# Fitting a minibinder to a cupin surface

A cysteine sits on a strand near the end of this target's chain, offering a binder a small, sulfur-containing surface to rest against. The target is a cupin type-2 domain-containing protein from Burkholderiales.

Target sequence: MNVTRSHEGQTVQVLGDRVTIKLPSDQSTHGLSIVTVHVPPGSGTPCVTHAQEEEVYFVLEGELLMHTPTERHHLQAGDMVHLPPLTPHGYRNPGEQPACFLAWTVGGPMDRFFVKMAESVHELPRDLDRMQAVMAEHGVECVS

Starting minibinder, 67 residues: GDDDDDDDDDDERRRRRKLRFLEAVAKWELLNEGYNLGDPDPSELPYDEEEVRRIAEEYYELFLRQQ

Here is the predicted structure of the unmutated complex.
């Protein structure tokens, strides 16, 4: 039995968000990874797909807007979104307070993707080529 | 040769993929800019497709200079 406390876990900065790894995929027999994502007001992501990974986001605090080119879903604390592989998705914190969600991932090491993004991408537009390379390496594609 | 024909097709595929990525980034940055200007409605697009393409092409030229 391995306990990870609320203040424990490797924490990295991925673009505008703080990602804390609560269960690394290499410490899970079946490749499960679990992270928390802290999203400042107004922060968000492009719309992307994951080639291999199945994800679940569960909102712990605040608000989260999930979006695709054709859909928008507003989530509050306690709400969940399930993201099978190749499902387009992006998110944004539309509120004035910080948001936090828990992300479960299987099918690929998304925790390693977050670490590599944090190591490789520090400033845009300077690091856009590195960002695209890390995304491609991990089967992450932007949807426009 | 198979190298010449494949290289031209691969170069154009690489260019299109890079531009598609840069367009997604441009859209994301324009939405961030709109939010910072006090427009909190994420259902409104603060940009048009021509502006997105222009920004993406500027980033593509920057990428080429970094090669």
């Amino acid at each position: 039995m391995n306990v990870t406390r609320s203040h424990e876990g490797q924490t990295v900065q991925v673009l505008g968000d703080r990602v804390t790894i609560k269960l690394p995929s290499d410490q899970s027999t079946h490749g499960l990874s679990i992270v928390t994502v802290h999203v400042p007001p107004g922060s968000g992501t492009p719309c992307v797909t994951h080639a291999q990974e199945e994800e679940v986001y569960f909102v712990l605090e605040g608000e989260l807007l999930m979006h695709t080119p054709t859909e928008r879903h507003h989530l509050q604390a306690g709400d969940m979104v399930h993201l099978p592989p190749l499902t387009p998705h992006g998110y944004r914190n539309p509120g004035e307070q910080p948001a936090c969600f828990l992300a479960w991932t299987v099918g690929g090491p998304m925790d390693r993707f977050f670490v590599k993004m944090a190591e490789s991408v520090h400033e845009l537009p300077r690091d856009l080529d590195r960002m695209q390379a890390v995304m491609a390496e991990h089967g992450v594609e932007c949807v426009s | 040769g198979d190298d010449d024909d494949d290289d031209d097709d691969d170069d154009e595929r690489r260019r299109r993929r890079k531009l598609r990525f840069l367009e997604a980034v441009a859209k994301w940055e324009l939405l961030n800019e709109g939010y910072n200007l006090g427009d909190p409605d994420p259902s409104e697009l603060p940009y048009d497709e021509e502006e997105v393409r222009r920004i993406a092409e500027e980033y593509y030229e920057l990428f080429l200079r970094q090669q």

All structures and outcomes here are computed predictions, not laboratory measurements.

The binder's first helix initially runs past target Leu128, Gln132 and Cys142 toward Arg92, while its second meets target Pro125, Leu128 and Asp129. At each step, a script makes one or more replacements in the baseline, the best binder so far.

## The binder's connecting loop

Q: What does Pro42Ser do in the loop?

A: The prediction is essentially unchanged, and the baseline stays. Proline has no stable target contact, and serine only grazes target Arg72. The pose shifts, trading some contacts elsewhere for others.

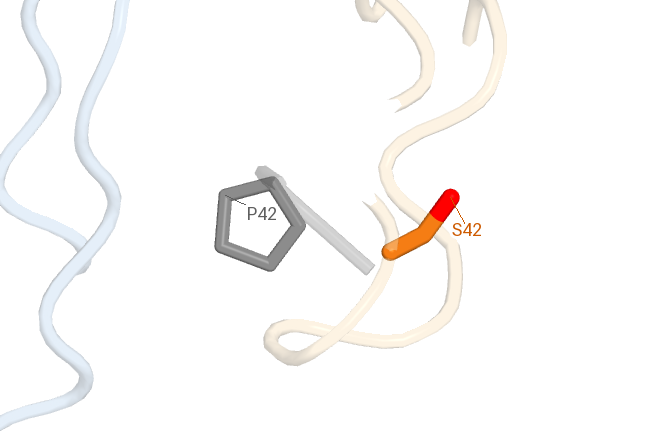
Pro42Ser, with the old side chain gray and the new one orange; target residues, blue in other close-ups, are too distant to draw. Throughout, dashed lines are the polar contacts of just the one model drawn; only those that persist from model to model count as bonds in the text.

Q: And Pro42Asp?

A: It also scores level with the baseline and is not kept. Neither side chain steadily engages the target, which may explain the tolerance.

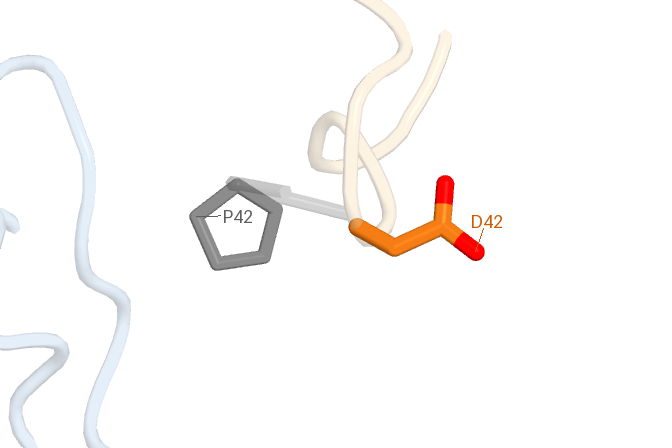
Pro42Asp, with no target residue near enough to show.

## Around target Leu128 and Cys142

Q: How does Ala24Leu, in the first helix, fare?

A: It is predicted to impair binding and is dropped. Alanine nestles against target Cys142, whereas the leucine variant has no reliable placement. The space may suit only a small side chain.

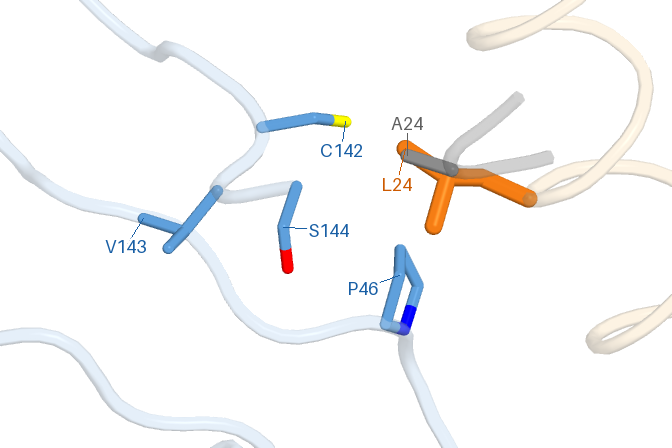
Ala24Leu beside target Pro46, Cys142, Val143 and Ser144.

Q: What about Leu22Lys and Tyr59Leu, one in each helix?

A: The modelled interaction gets far weaker, so both are discarded. Both original residues lean on target Leu128, and the tyrosine also meets target Pro125. The new arrangement is uncertain. Disrupted hydrophobic packing is plausible, but neither replacement can be blamed alone.

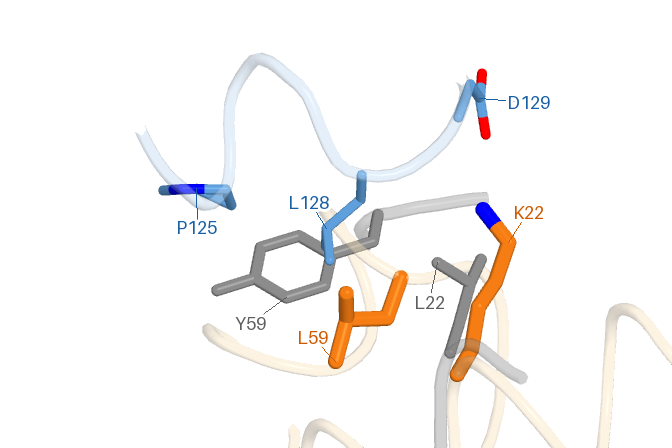
Leu22Lys and Tyr59Leu near target Pro125, Leu128 and Asp129.

Q: What follows from Lys18Met in the first helix?

A: The design scores below the baseline and is set aside. Lysine forms a salt bridge with target Asp129 and a hydrogen bond to target Gln132. Uncharged methionine cannot reproduce these, which may matter in this background, though no dependable pose confirms it.

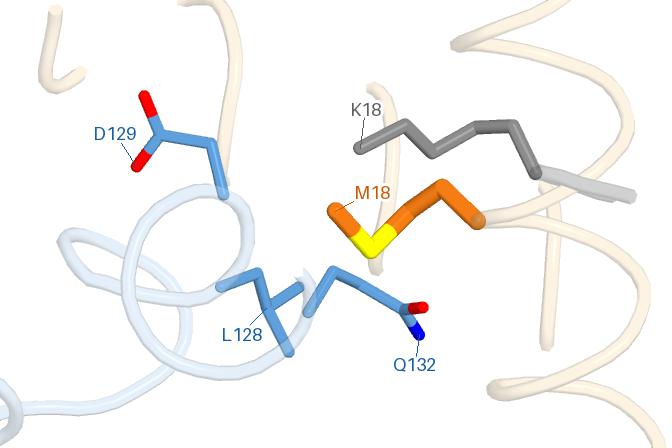
Lys18Met with target Leu128, Asp129 and Gln132.

Q: How do Ala24Ser in the first helix and Ser43Thr in the loop perform together?

A: They roughly tie with the baseline, which stands. Binder Ser24 preserves the contact with target Cys142 and adds a hydrogen bond to target Ser144, consistent with room for a small residue. Binder Thr43 loses its predecessor's contact with target Arg72. The effects could be negligible or could cancel.

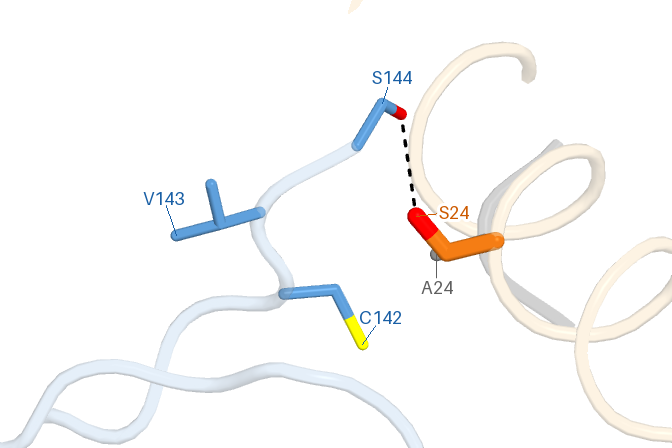
Ala24Ser beside target Cys142, Val143 and Ser144.

Q: What happens with Phe21Ser in the first helix?

A: It is disfavored by the calculation and dropped. Phenylalanine covers target Leu128, Met131, Gln132 and Cys142. The variant cannot be placed with confidence, and serine is probably too small and polar for this largely nonpolar patch.

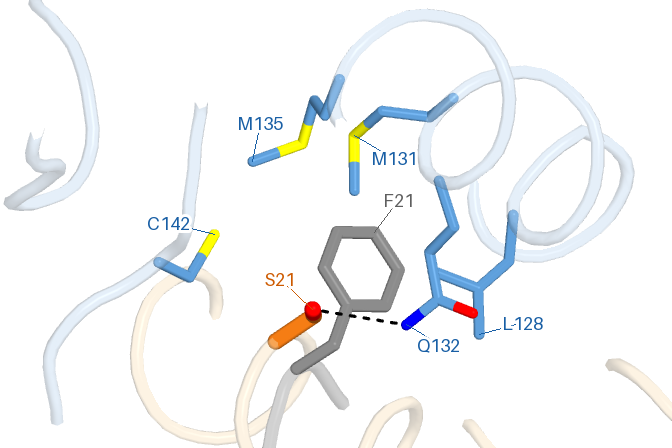
Phe21Ser among target Leu128, Met131, Gln132 and Cys142.

Q: Does reversing a charge in the first helix with Lys27Glu matter?

A: The prediction hardly moves, and lysine stays. Both side chains merely brush target Ser144, so charge here seems unimportant in this pose.

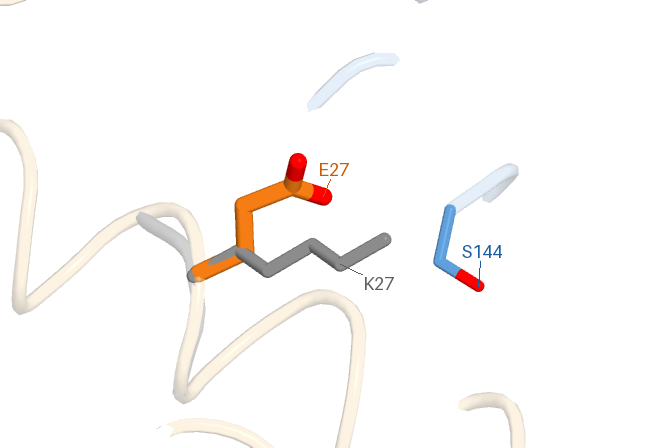
Lys27Glu near target Ser144.

Q: Where does Phe21Ile land?

A: It comes out ahead in the prediction and becomes the baseline. Isoleucine retains the ring's contacts with target Leu128, Gln132 and Cys142 but gives up Met131. The pose shifts, and binder Lys27 gains a hydrogen bond to the backbone of target Ser144. A more compact hydrophobic residue may let the helix settle better.

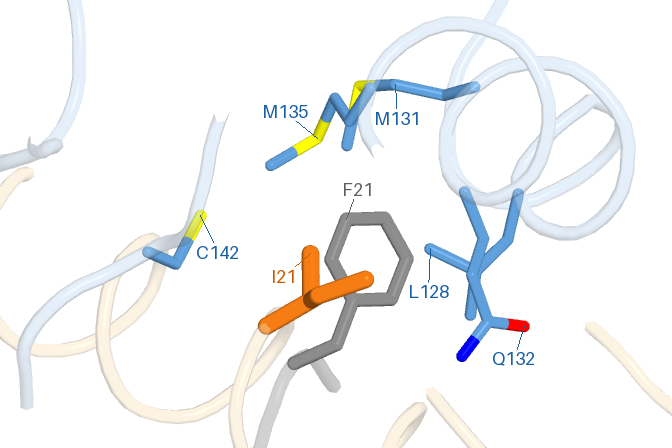
Phe21Ile among target Leu128, Met131, Gln132 and Cys142.

## The target's tail and its Pro125 loop

Q: What do Lys27Phe in the first helix and Leu62Asn in the second do together?

A: They score far below the baseline and are discarded. Phenylalanine cannot supply lysine's hydrogen bond to target Ser144, and asparagine puts a polar group where leucine rests on target Pro125. Either could hurt, and there is no trustworthy pose to help separate them.

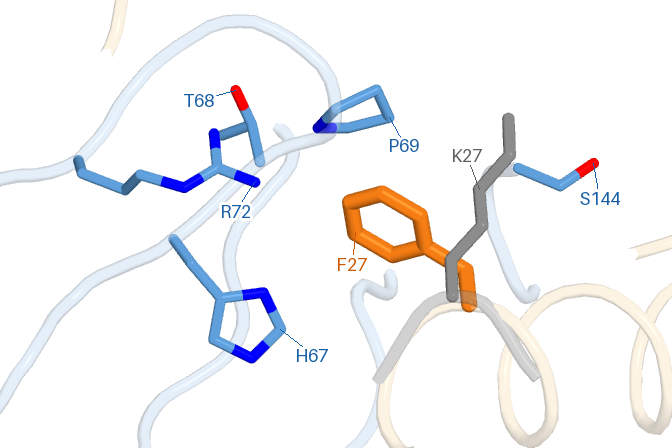
Lys27Phe near target His67, Pro69, Arg72 and Ser144.

Q: How about Gln67Met at the binder's tip?

A: It comes out behind in the prediction, so glutamine stays. Glutamine hydrogen-bonds to the backbone of target Arg126, while methionine finds no lasting contact. The amide may help secure this end.

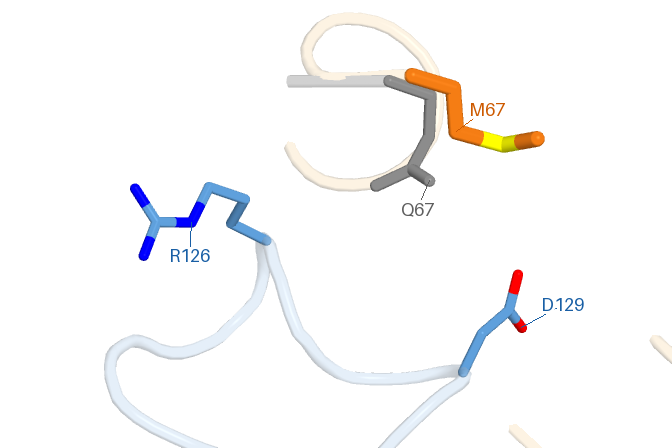
Gln67Met near target Arg126 and Asp129.

Q: What does Lys27Arg bring to the first helix?

A: It is predicted to improve binding and joins the baseline. Arginine keeps the hydrogen bond to the backbone of target Ser144 and also reaches target Pro69. Its longer side chain and flat tip may help it span the two.

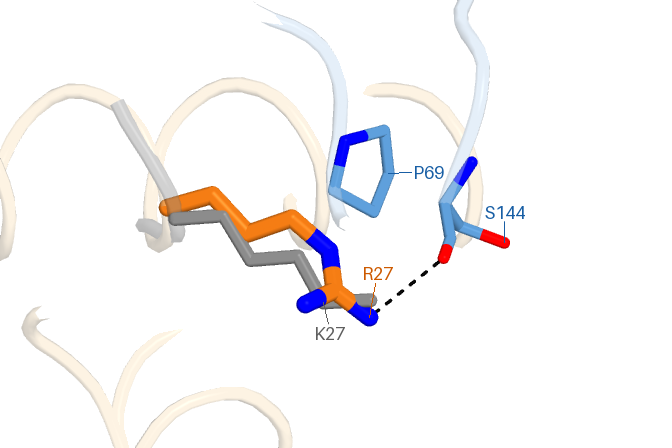
Lys27Arg with target Pro69 and Ser144.

## Around target Arg92 and along the rim

Q: What results from Trp28Ser in the first helix with Phe63Tyr in the second?

A: The modelled interaction gets stronger, and both are carried forward. Tryptophan lies across target Ser43 through Pro46 and His67. The much smaller serine instead hydrogen-bonds to target His67, Arg92 and the Thr45 backbone.

Binder Tyr63 retains phenylalanine's packing against target Pro125, Leu128 and Asp129, adding a hydrogen bond to that aspartate. Better pairing of polar groups may explain the gain, but neither replacement is tested alone.

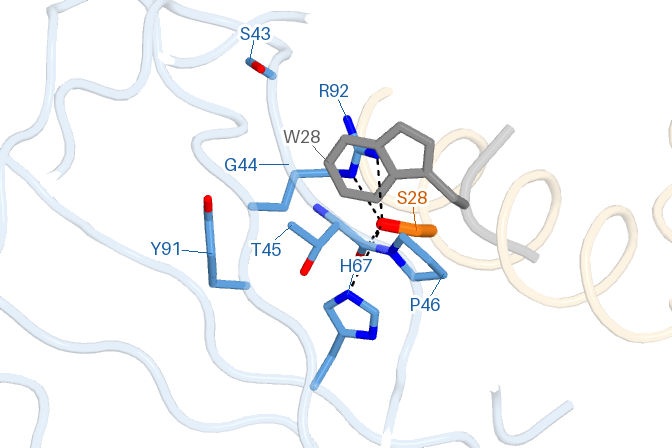
Trp28Ser among target Thr45, Pro46, His67 and Arg92.

Q: Does Gly34Gln, farther along the first helix, make a difference?

A: It scores about the same and is not adopted. Glycine has no steady partner, and glutamine only skims target Arg72, suggesting a peripheral position.

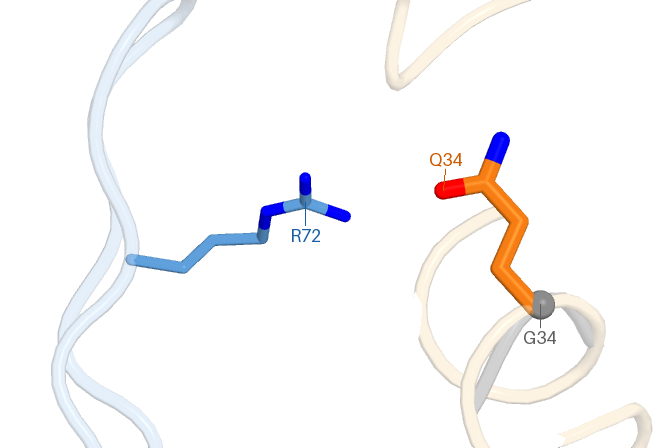
Gly34Gln near target Arg72.

Q: And Glu23Gln in the first helix with Gln67Asn at the tip?

A: The calculation shows no clear preference, leaving the baseline in place. Either residue at binder position 23 makes only glancing contact with target Ser144. Asparagine preserves the hydrogen bond to the backbone of target Arg126, supporting the idea that an amide suits the tip.

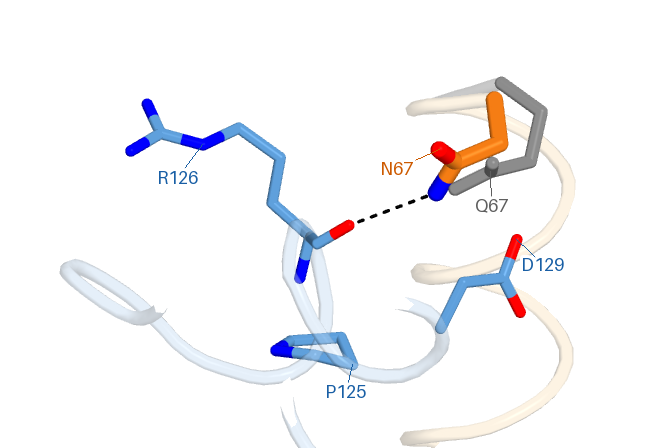
Gln67Asn with target Pro125, Arg126 and Asp129.

Q: How do Lys18Met, Arg20Tyr and Asn32Leu, all in the first helix, fare together?

A: The combination is favored by the calculation and becomes the baseline. Where arginine scarcely reaches the target, binder Tyr20 lies along target Cys142, Val143 and Ser144, hydrogen-bonding to that serine's backbone. Binder Leu32 gives up asparagine's hydrogen bond to target Gly42, but still contacts target Gly42 and Arg92 and adds Pro94.

Binder Met18 rests against target Leu128 and Asp129, without lysine's salt bridge or hydrogen bond. Since Lys18Met alone is disfavored on an earlier baseline, its companions may outweigh a cost, or the changed surroundings may accommodate it.

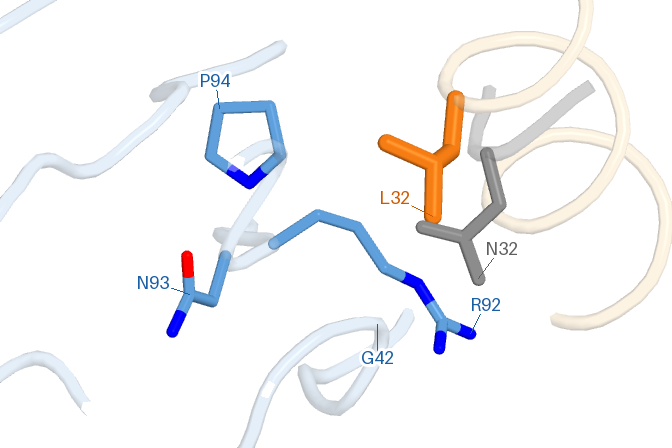
Asn32Leu beside target Gly42, Arg92, Asn93 and Pro94.

## The whole interface

This last baseline is the best design overall and scores far above the start in the prediction. It carries Lys18Met, Arg20Tyr, Phe21Ile, Lys27Arg, Trp28Ser, Asn32Leu and Phe63Tyr.

Final sequence: GDDDDDDDDDDERRRRRMLYILEAVARSELLLEGYNLGDPDPSELPYDEEEVRRIAEEYYELYLRQQ

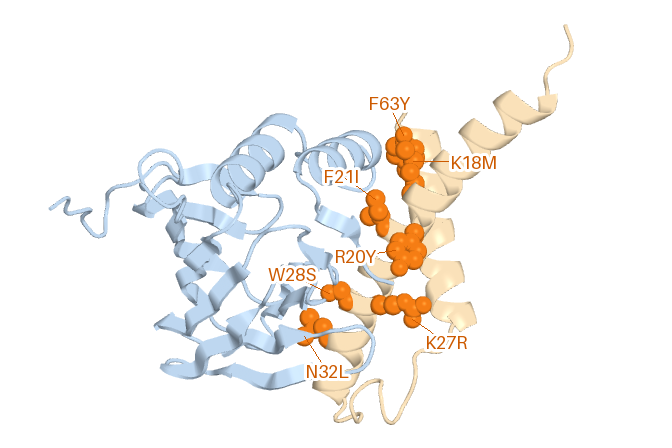
The final complex, with the target pale blue, the binder pale orange and side chains that differ from the start as orange spheres.

The predictions favor hydrophobic cover over target Leu128 and Pro125, supplied by binder Ile21, Leu22, Leu62 and Tyr63. At binder position 21, isoleucine is preferred to phenylalanine, and phenylalanine to serine. Near target Cys142 and Ser144, they favor a small residue at binder position 24 and arginine at 27. An amide at binder position 67 suits the backbone of target Arg126.

Other preferences rest on combined replacements: binder Tyr20 along the target's tail, Ser28 bonding to target Thr45, His67 and Arg92, binder Leu32 against target Pro94, and a hydroxyl on binder residue 63.

The predictions argue against leucine at binder position 24, serine at 21, methionine at 67, and Lys18Met alone in the starting design. The largest predicted losses come from paired replacements that each put a charged or polar residue in place of a leucine facing target Leu128 or Pro125, so those positions are probably best kept hydrophobic.